# A minibinder for an Enterobacter hormaechei glycosyltransferase

The surface covered by the binder consisted of a largely hydrophobic patch, bordered by basic residues, and the exposed edge of a β-strand. It belonged to a glycosyltransferase from Enterobacter hormaechei, of which the sequence may represent one domain. All structures and binding effects described here were computed, and none is an experimental finding.

Target sequence: MKVVFSSNTAWYLYNFRKGTIKRFIEKEYEVVIIAPTDKYSYLLKELGCKINHLYIRSNSLNPVHDSVTLVHLLSLYIKIKPDIIYNFTPKINIYSSLVSYFFPRVKVINNIAGLGTAFINEGMKKFFNLLI

Starting binder, 67 residues: MNLKEKFKVKTNYDMDEFYDILEKRIEQLEKEGDVDDEDIIDEVGLVAAEFMEMYGPKLKHIIIIYV

This is the structural model for those sequences.
Amino acid sequence: MKVVFSSNTAWYLYNFRKGTIKRFIEKEYEVVIIAPTDKYSYLLKELGCKINHLYIRSNSLNPVHDSVTLVHLLSLYIKIKPDIIYNFTPKINIYSSLVSYFFPRVKVINNIAGLGTAFINEGMKKFFNLLI
Amino acid sequence: MNLKEKFKVKTNYDMDEFYDILEKRIEQLEKEGDVDDEDIIDEVGLVAAEFMEMYGPKLKHIIIIYV
């Protein structure tokens, strides 16, 4: 089984999801990372992950940059052929889920950071309710 | 521990079965040693992946919301 862990930073995956990643490797999943490359990408590779760079502008509301990210995700899913996509961080949650409609057999887990914060707005709530 | 106080799971499939599986896994971990919040987070991810493998074509999305 091949599982993708995706985030808008490799820093998040290493610092906050390293434990989860190790558990998946112990269960003999092939773990693939999709995130912008930073110094933590090497540390994830040392854990046993395969690394794939993602083009994403985290502070952008520019439709051109967002379209580039969507096309890049599409090409990565074609190359990687994952069984499961485990998404973290808000922009990734949305974009990966949209792209996954082109891959009907791919399973999607979206992790959403929690209650008591302003991370989930009304638009995001409506989006995820439609996915269900 | 009340798992529903820590996180919510949304899916188009059987939510009660998901929580039942998770509770059994956490109980097994507790027999082997102390269980902290990170152990639970790790196990939620694993159970979600296994749940999708079990229910194949009928299950495409799981949303995990930490409370």
């Amino acid at each position: 089984m091949k599982v993708v862990f995706s985030s808008n930073t490799a820093w998040y995956l290493y610092n906050f999801r390293k434990g989860t990643i190790k558990r998946f490797i112990e269960k003999e999943y092939e773990v693939v990372i999709i995130a912008p490359t930073d110094k933590y990408s090497y540390l994830l590779k040392e854990l046993g992950c395969k690394i794939n760079h993602l083009y994403i502008r985290s502070n952008s509301l520019n439709p051109v940059h967002d379209s580039v990210t969507l096309v890049h995700l599409l090409s990565l899913y074609i190359k990687i052929k994952p069984d499961i996509i485990y998404n973290f961080t808000p922009k990734i949650n949305i974009y990966s889920s949209l792209v996954s409609y082109f891959f009907p057999r791919v399973k999607v887990i979206n992790n959403i950071a929690g209650l008591g914060t302003a991370f989930i707005n009304e638009g995001m709530k409506k989006f995820f309710n439609l996915l269900i | 521990m009340n798992l529903k106080e820590k996180f919510k799971v949304k899916t188009n499939y059987d939510m009660d079965e998901f929580y039942d599986i998770l509770e059994k896994r956490i109980e097994q971990l507790e027999k082997e040693g102390d269980v902290d919040d990170e152990d639970i987070i790790d196990e939620v991810g694993l159970v979600a992946a296994e749940f999708m493998e079990m229910y194949g074509p009928k299950l495409k999305h799981i949303i995990i919301i930490y409370v």

The binder's second helix lay across target Thr20, Arg23, Phe24 and Ile109. A loop then passed target Lys107 and led into the binder's second strand, which paired with the target backbone from Val108 to Gly114. Each design was made from, and compared with, the best one so far, called the baseline. Replacements always refer to the binder.

(1) Leu46Glu + Pro57Ala + Lys60Arg + Ile62Pro ranked far lower than the starting binder. No reliable complex was modelled, so only the old contacts offered clues. Binder Leu46 had rested against target Arg23, Phe24 and Lys27, and binder Ile62 had formed backbone hydrogen bonds with target Val108 and Asn110. Proline lacks the amide hydrogen needed for such pairing, making it a plausible, though unisolated, cause.

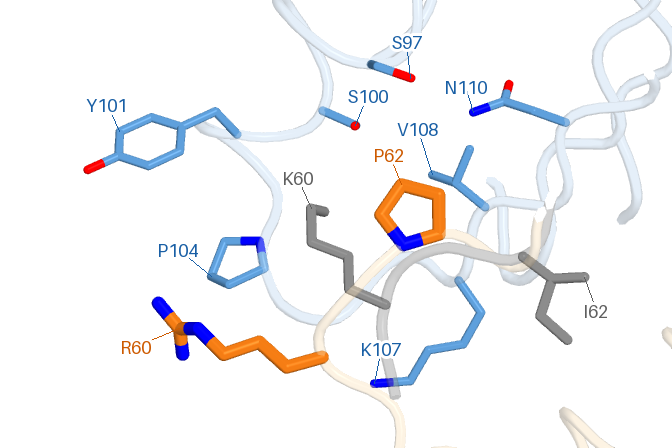
Lys60Arg and Ile62Pro near target Ser100, Val108 and Asn110, with old side chains in gray, new ones in orange and target residues in blue. These views use one predicted model apiece and draw its polar contacts as dashes; the text follows the consensus of the predictions, so the two can differ.

(2) Asp42Tyr + Glu43Asp + Ile63Met + Ile65Phe was a poorer predicted binder. Tyrosine at binder position 42 still covered target Gly19, Thr20 and Arg23 but gave up both hydrogen bonds to Thr20. Binder Asp43 kept the salt bridge to target Arg23, Met63 kept the isoleucine's partners, and Phe65 additionally reached target Phe119. The lost polar bonds may have outweighed the added hydrophobic contact.

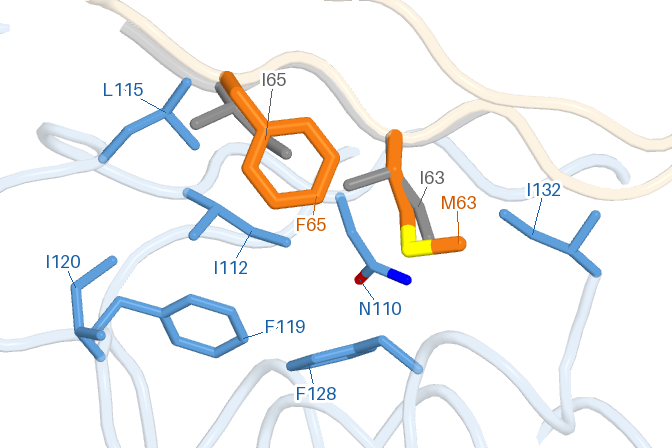
Ile63Met and Ile65Phe beside target Ile112, Phe119, Phe128 and Ile132.

(3) His61Tyr scored about level with the baseline. Like the histidine, the tyrosine lay against target Val108 and Leu131, and it also reached target Ser97 and hydrogen-bonded to its backbone. Binder Lys60 meanwhile lost its packing against target Ser100. The site accommodated the longer ring without an evident net benefit.

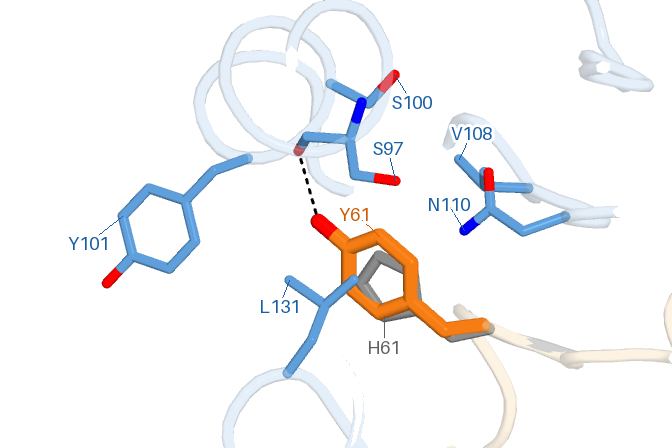
His61Tyr among target Ser97, Val108 and Leu131.

(4) Thr11Ala was computed to be favorable, and the design became the baseline. This loop residue only grazed target Ile132, whether as threonine or as alanine, so the contacts did not account for the gain.

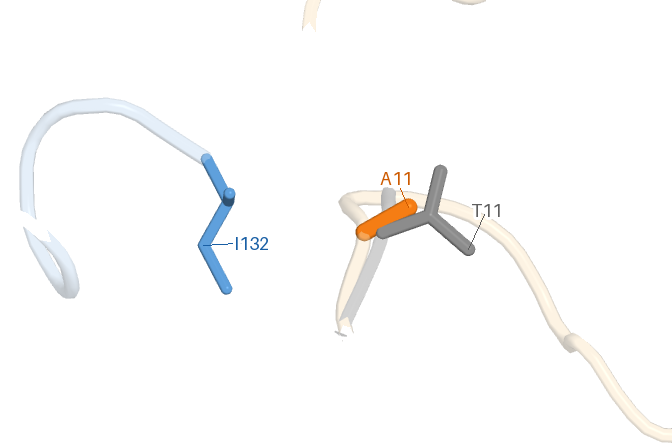
Thr11Ala near target Ile132.

(5) Glu50Gln + Lys60Arg + Ile63Tyr was predicted to bind more weakly. Binder Lys60 had hydrogen-bonded to the backbone of target Ser100, Phe103 and Val106, whereas arginine bonded to that of Pro104 instead. A compact ammonium group probably suited this cluster of carbonyls better than a flat guanidinium. Binder Tyr63 also exchanged target Phe128 and Ile132 for Asn110, while position 50 stayed peripheral.

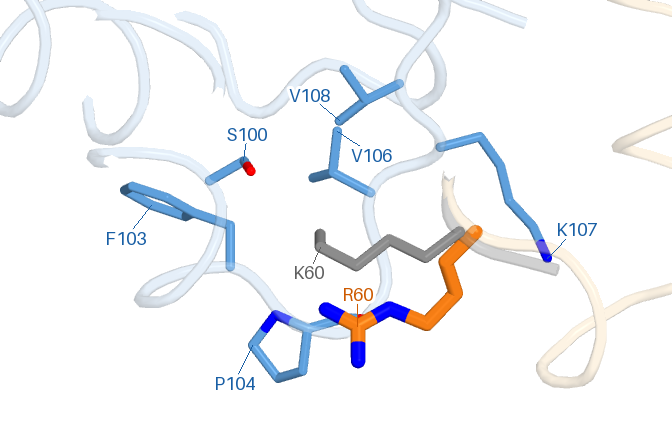
Lys60Arg beside target Ser100, Phe103, Pro104 and Val106.

(6) Glu38Tyr + Met52Ile + Ile65Val left the ranking essentially unchanged. Binder Ile52 retained target Lys107 and Ile109 but no longer reached Val108, and positions 38 and 65 had little target contact before or after. The hydrogen bond from binder Glu53 to target Tyr29 also disappeared, without apparent net cost.

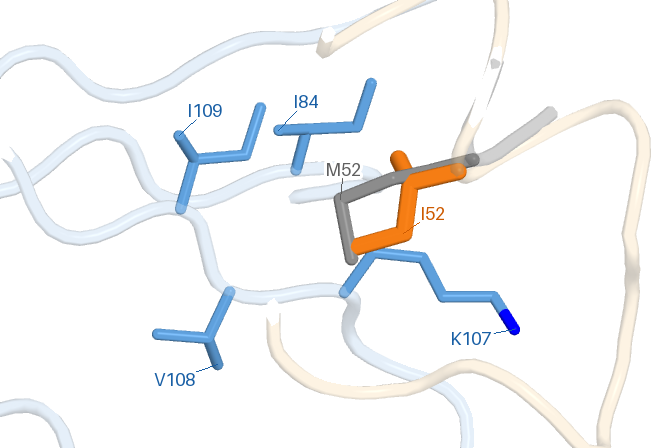
Met52Ile against target Lys107, Val108 and Ile109.

(7) Lys10His + Leu46Phe + Ala49Val + Glu53Tyr scored below the baseline. Binder Phe46 kept the leucine's partners, Val49 extended from target Phe24 to Tyr29 and Ile84, and Tyr53 traded the hydrogen bond to Tyr29 for packing on Ile84 and Lys107. Position 10 remained marginal. Binder Asp42 lost its packing against target Gly19 and Arg23, suggesting that three enlarged side chains on one face had unsettled the helix.

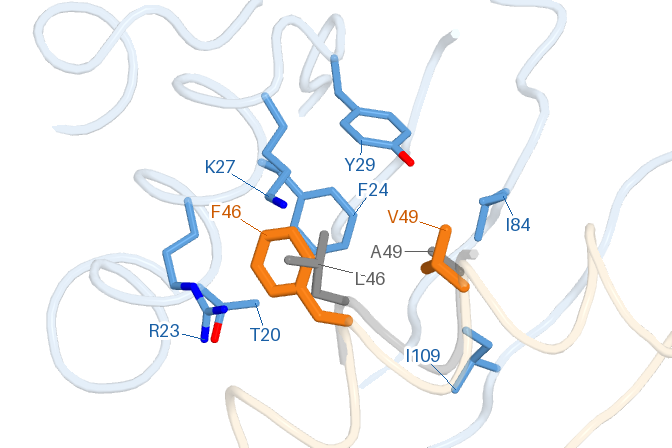
Leu46Phe and Ala49Val near target Arg23, Phe24, Tyr29 and Ile84.

(8) Asn12Leu was computed to be unfavorable. Both side chains lay against target Ile132, and the one contact lost was a distant one, between binder Lys60 and target Ser100. The contacts gave no clear explanation, although asparagine adopts loop conformations that leucine tolerates poorly.

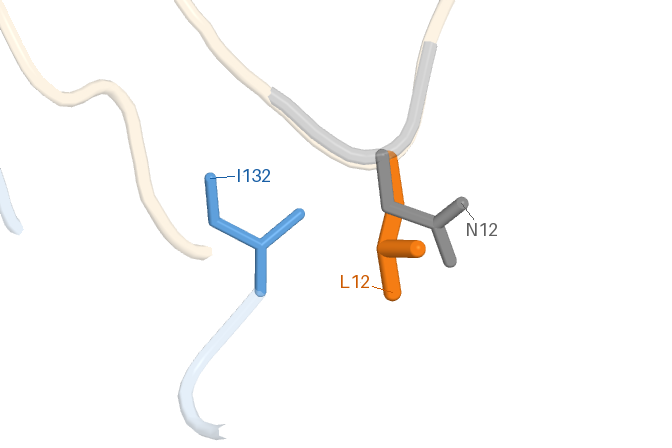
Asn12Leu next to target Ile132.

(9) Glu53Trp ranked neither higher nor lower to any clear degree. The indole kept the contact with target Met1 and added Asp83, but could not maintain the glutamate's hydrogen bond to Tyr29. This position apparently required neither that bond nor a negative charge.

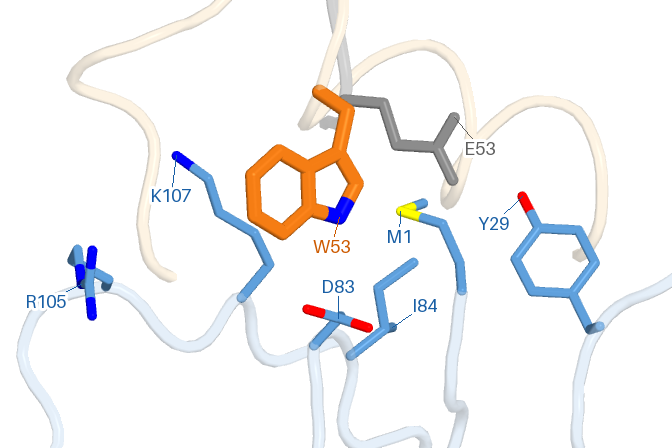
Glu53Trp near target Met1, Tyr29 and Asp83.

(10) Asp36Ser + Gly45Ser + Ile62Lys was a far poorer predicted binder. The pose shifted: binder Lys62 lay against target Val108 and Leu131, and Ile63 took over the backbone bonds to Val108 and Asn110. Binder Met52 and Gly56 lost contacts as well. Position 36 stayed off the interface, while Ser45 gained a hydrogen bond to target Tyr86. The strand had slipped by one residue, perhaps because lysine could not occupy the isoleucine's place.

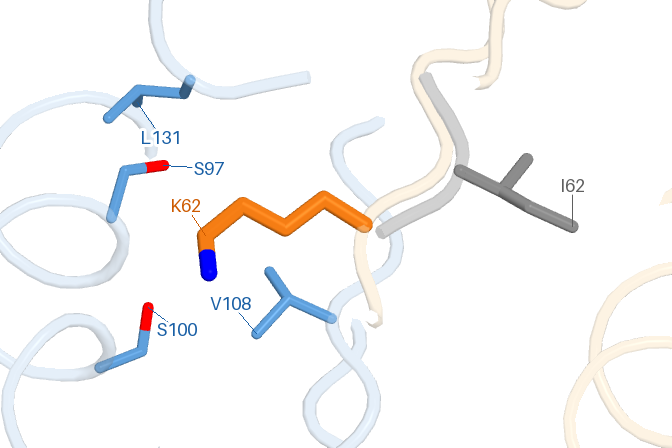
Ile62Lys near target Val108 and Leu131, with the old binder laid onto the new pose.

(11) Ala11Leu + Ile41Val + Leu59Ile + Ile63Val ranked lower. The shorter Val63 of the binder kept target Ile112 and Ile132 but fell short of Phe128. Positions 11 and 41 remained marginal, and the backbone of residue 59 still bonded to target Lys107. Poorer packing at position 63 may have contributed, as may the reversal of the small side chain at position 11.

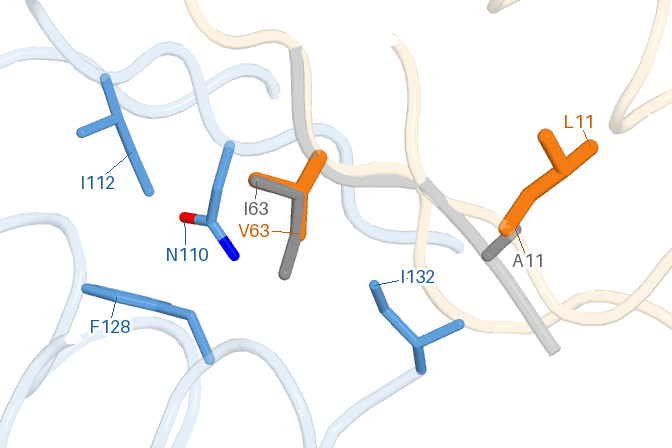
Ile63Val and Ala11Leu near target Ile112, Phe128 and Ile132.

(12) Glu43Tyr + Ala49Trp + Ile62Gln + Ile63Ser scored far below the baseline. The model found no dependable binding arrangement. The design had removed the acid paired with target Arg23, placed the largest side chain where an alanine met target Phe24, and made two hydrophobic strand residues polar. Any of these could have disrupted the interface.

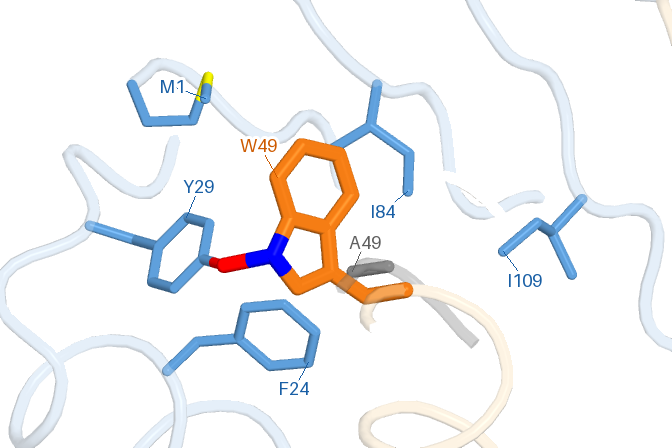
Ala49Trp near target Phe24, Tyr29 and Ile84.

(13) Met52Ile + Glu53Leu + Val67Leu was predicted to bind more tightly and became the baseline. Binder Leu53 gave up the hydrogen bond to target Tyr29 and settled against Met1 and Ile84, two nonpolar partners well matched to an aliphatic side chain. Ile52 behaved as in design 6, and Leu67 made no lasting contact. The packing at position 53 was the likeliest source of the gain, although it was not tested alone.

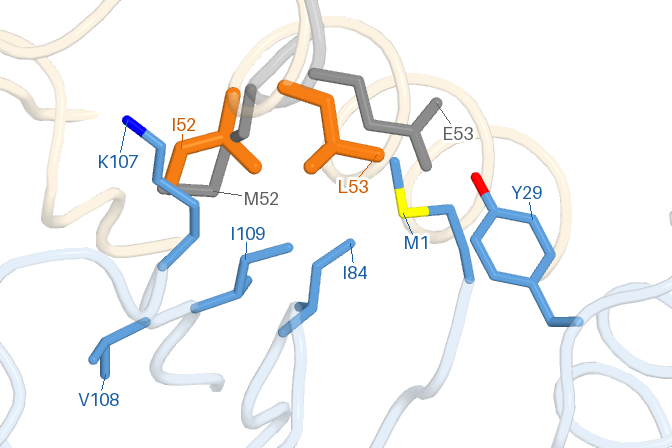
Met52Ile and Glu53Leu beside target Met1, Ile84, Lys107 and Ile109.

(14) Gly45Ser was computed to be roughly neutral. Glycine had only brushed target Phe24 and Tyr86, whereas serine packed against both and its backbone hydrogen-bonded to Tyr86. Binder Asp42 lost packing on target Gly19 and Thr20, and Ala48 on Ile109, so gains and losses may have cancelled.

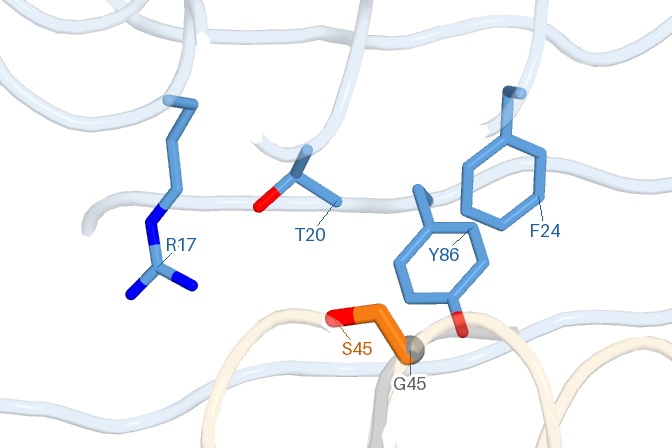
Gly45Ser beside target Phe24 and Tyr86.

(15) Ile26Val + Gly45Ser + Tyr55Lys + His61Tyr scored above the baseline and replaced it. Binder Tyr61 now hydrogen-bonded to the backbone of both target Ser97 and Tyr101. Ser45 repeated its gains and losses from design 14, while binder Ala49 also engaged target Tyr86 and Asp42 formed a salt bridge with Arg23. Neither Gly45Ser nor His61Tyr had helped singly. The gain may have come from their combination, or from positions 26 and 55, which had no steady target contact.

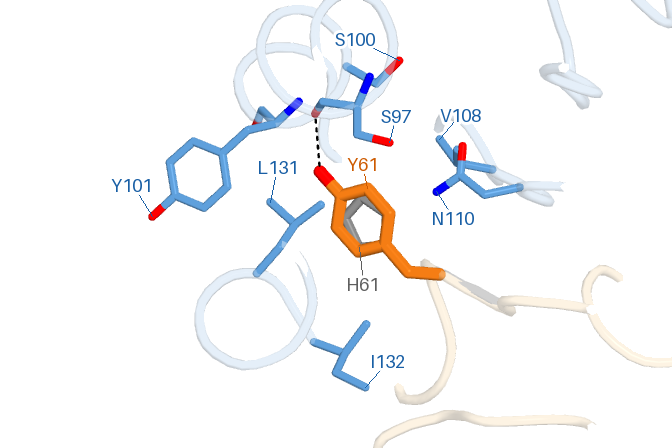
His61Tyr among target Ser97, Tyr101, Val108 and Leu131.

(16) Ile63Trp ranked about the same as the baseline. The tryptophan kept target Ile112 but exchanged Phe128 and Ile132 for Asn93 and Asn110, and binder Asn12 and Tyr61 each lost a packing contact. A large ring could apparently compensate elsewhere, so the loss of Phe128 in designs 5 and 11 need not have caused their decline.

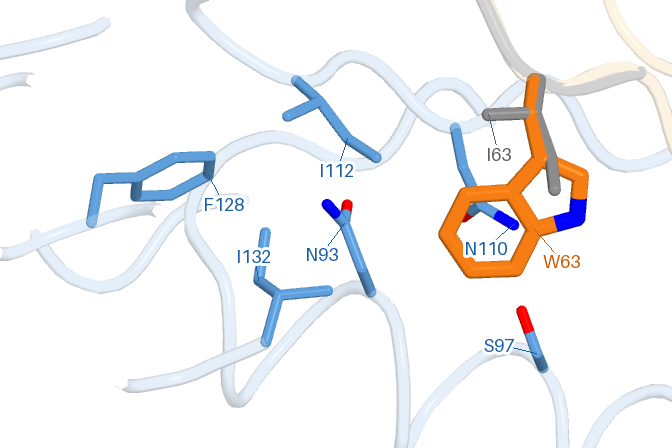
Ile63Trp among target Asn93, Asn110, Ile112 and Phe128.

(17) Asp42Asn + Glu43Asp + Ile64Ser + Tyr66Leu was predicted to bind far more weakly. Binder Asn42 kept the hydrogen bonds to target Thr20 but lost the salt bridge to Arg23, which Asp43 and Asp39 engaged. Ser64 retained its backbone pairing but no longer covered target Ile109, and Leu66 lost the hydrogen bonds to target Asn111 and Ile112. With Arg23 still paired, the weakened strand seemed the more probable cause.

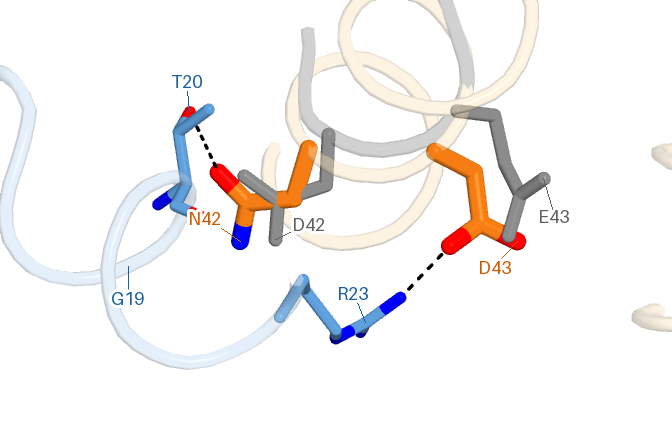
Asp42Asn and Glu43Asp near target Gly19, Thr20 and Arg23.

Design 15 was the best overall, ranking far higher than the starting binder with a confidently modelled interface. It carried Thr11Ala + Ile26Val + Gly45Ser + Met52Ile + Glu53Leu + Tyr55Lys + His61Tyr + Val67Leu.

Final sequence: MNLKEKFKVKANYDMDEFYDILEKRVEQLEKEGDVDDEDIIDEVSLVAAEFILMKGPKLKYIIIIYL

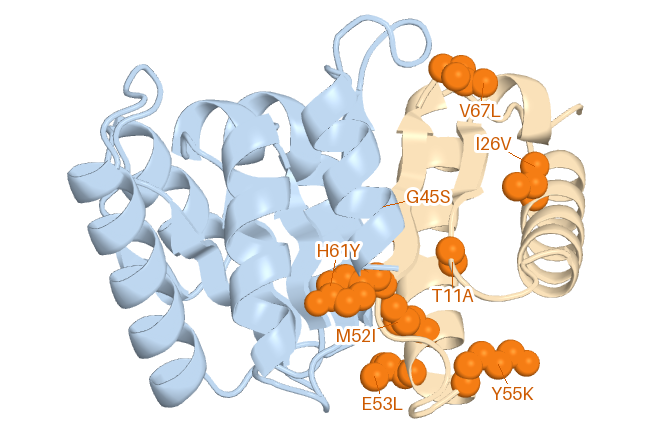
The final complex, with the target in pale blue, the binder in pale orange and side chains that differ from the start as orange spheres.

The predictions favored a binder strand paired in register with target Val108, Asn110 and Ile112. It carried isoleucine at binder positions 62 and 64, a sizeable hydrophobic residue at 63, and tyrosine at 66 against target Asn111. Just ahead of it, binder Lys60 and Tyr61 supplied hydrogen bonds to the target backbone between Ser97 and Val106. On the binder helix, the predictions favored acids at 42 and 43 facing target Thr20 and Arg23, small residues at 45 and 49 over Phe24 and Tyr86, and aliphatic residues at 46, 52 and 53 against the patch of Phe24, Ile109, Met1 and Ile84. Away from the main contacts, they preferred alanine at binder position 11 and asparagine at 12.

Features to avoid, inferred mostly from combined replacements, were proline or polar residues at binder positions 62 to 64, arginine at 60, loss of the acid at 42, and added bulk at 46 and 49. Every design that fell far below its baseline had replaced binder Ile62 or Ile64.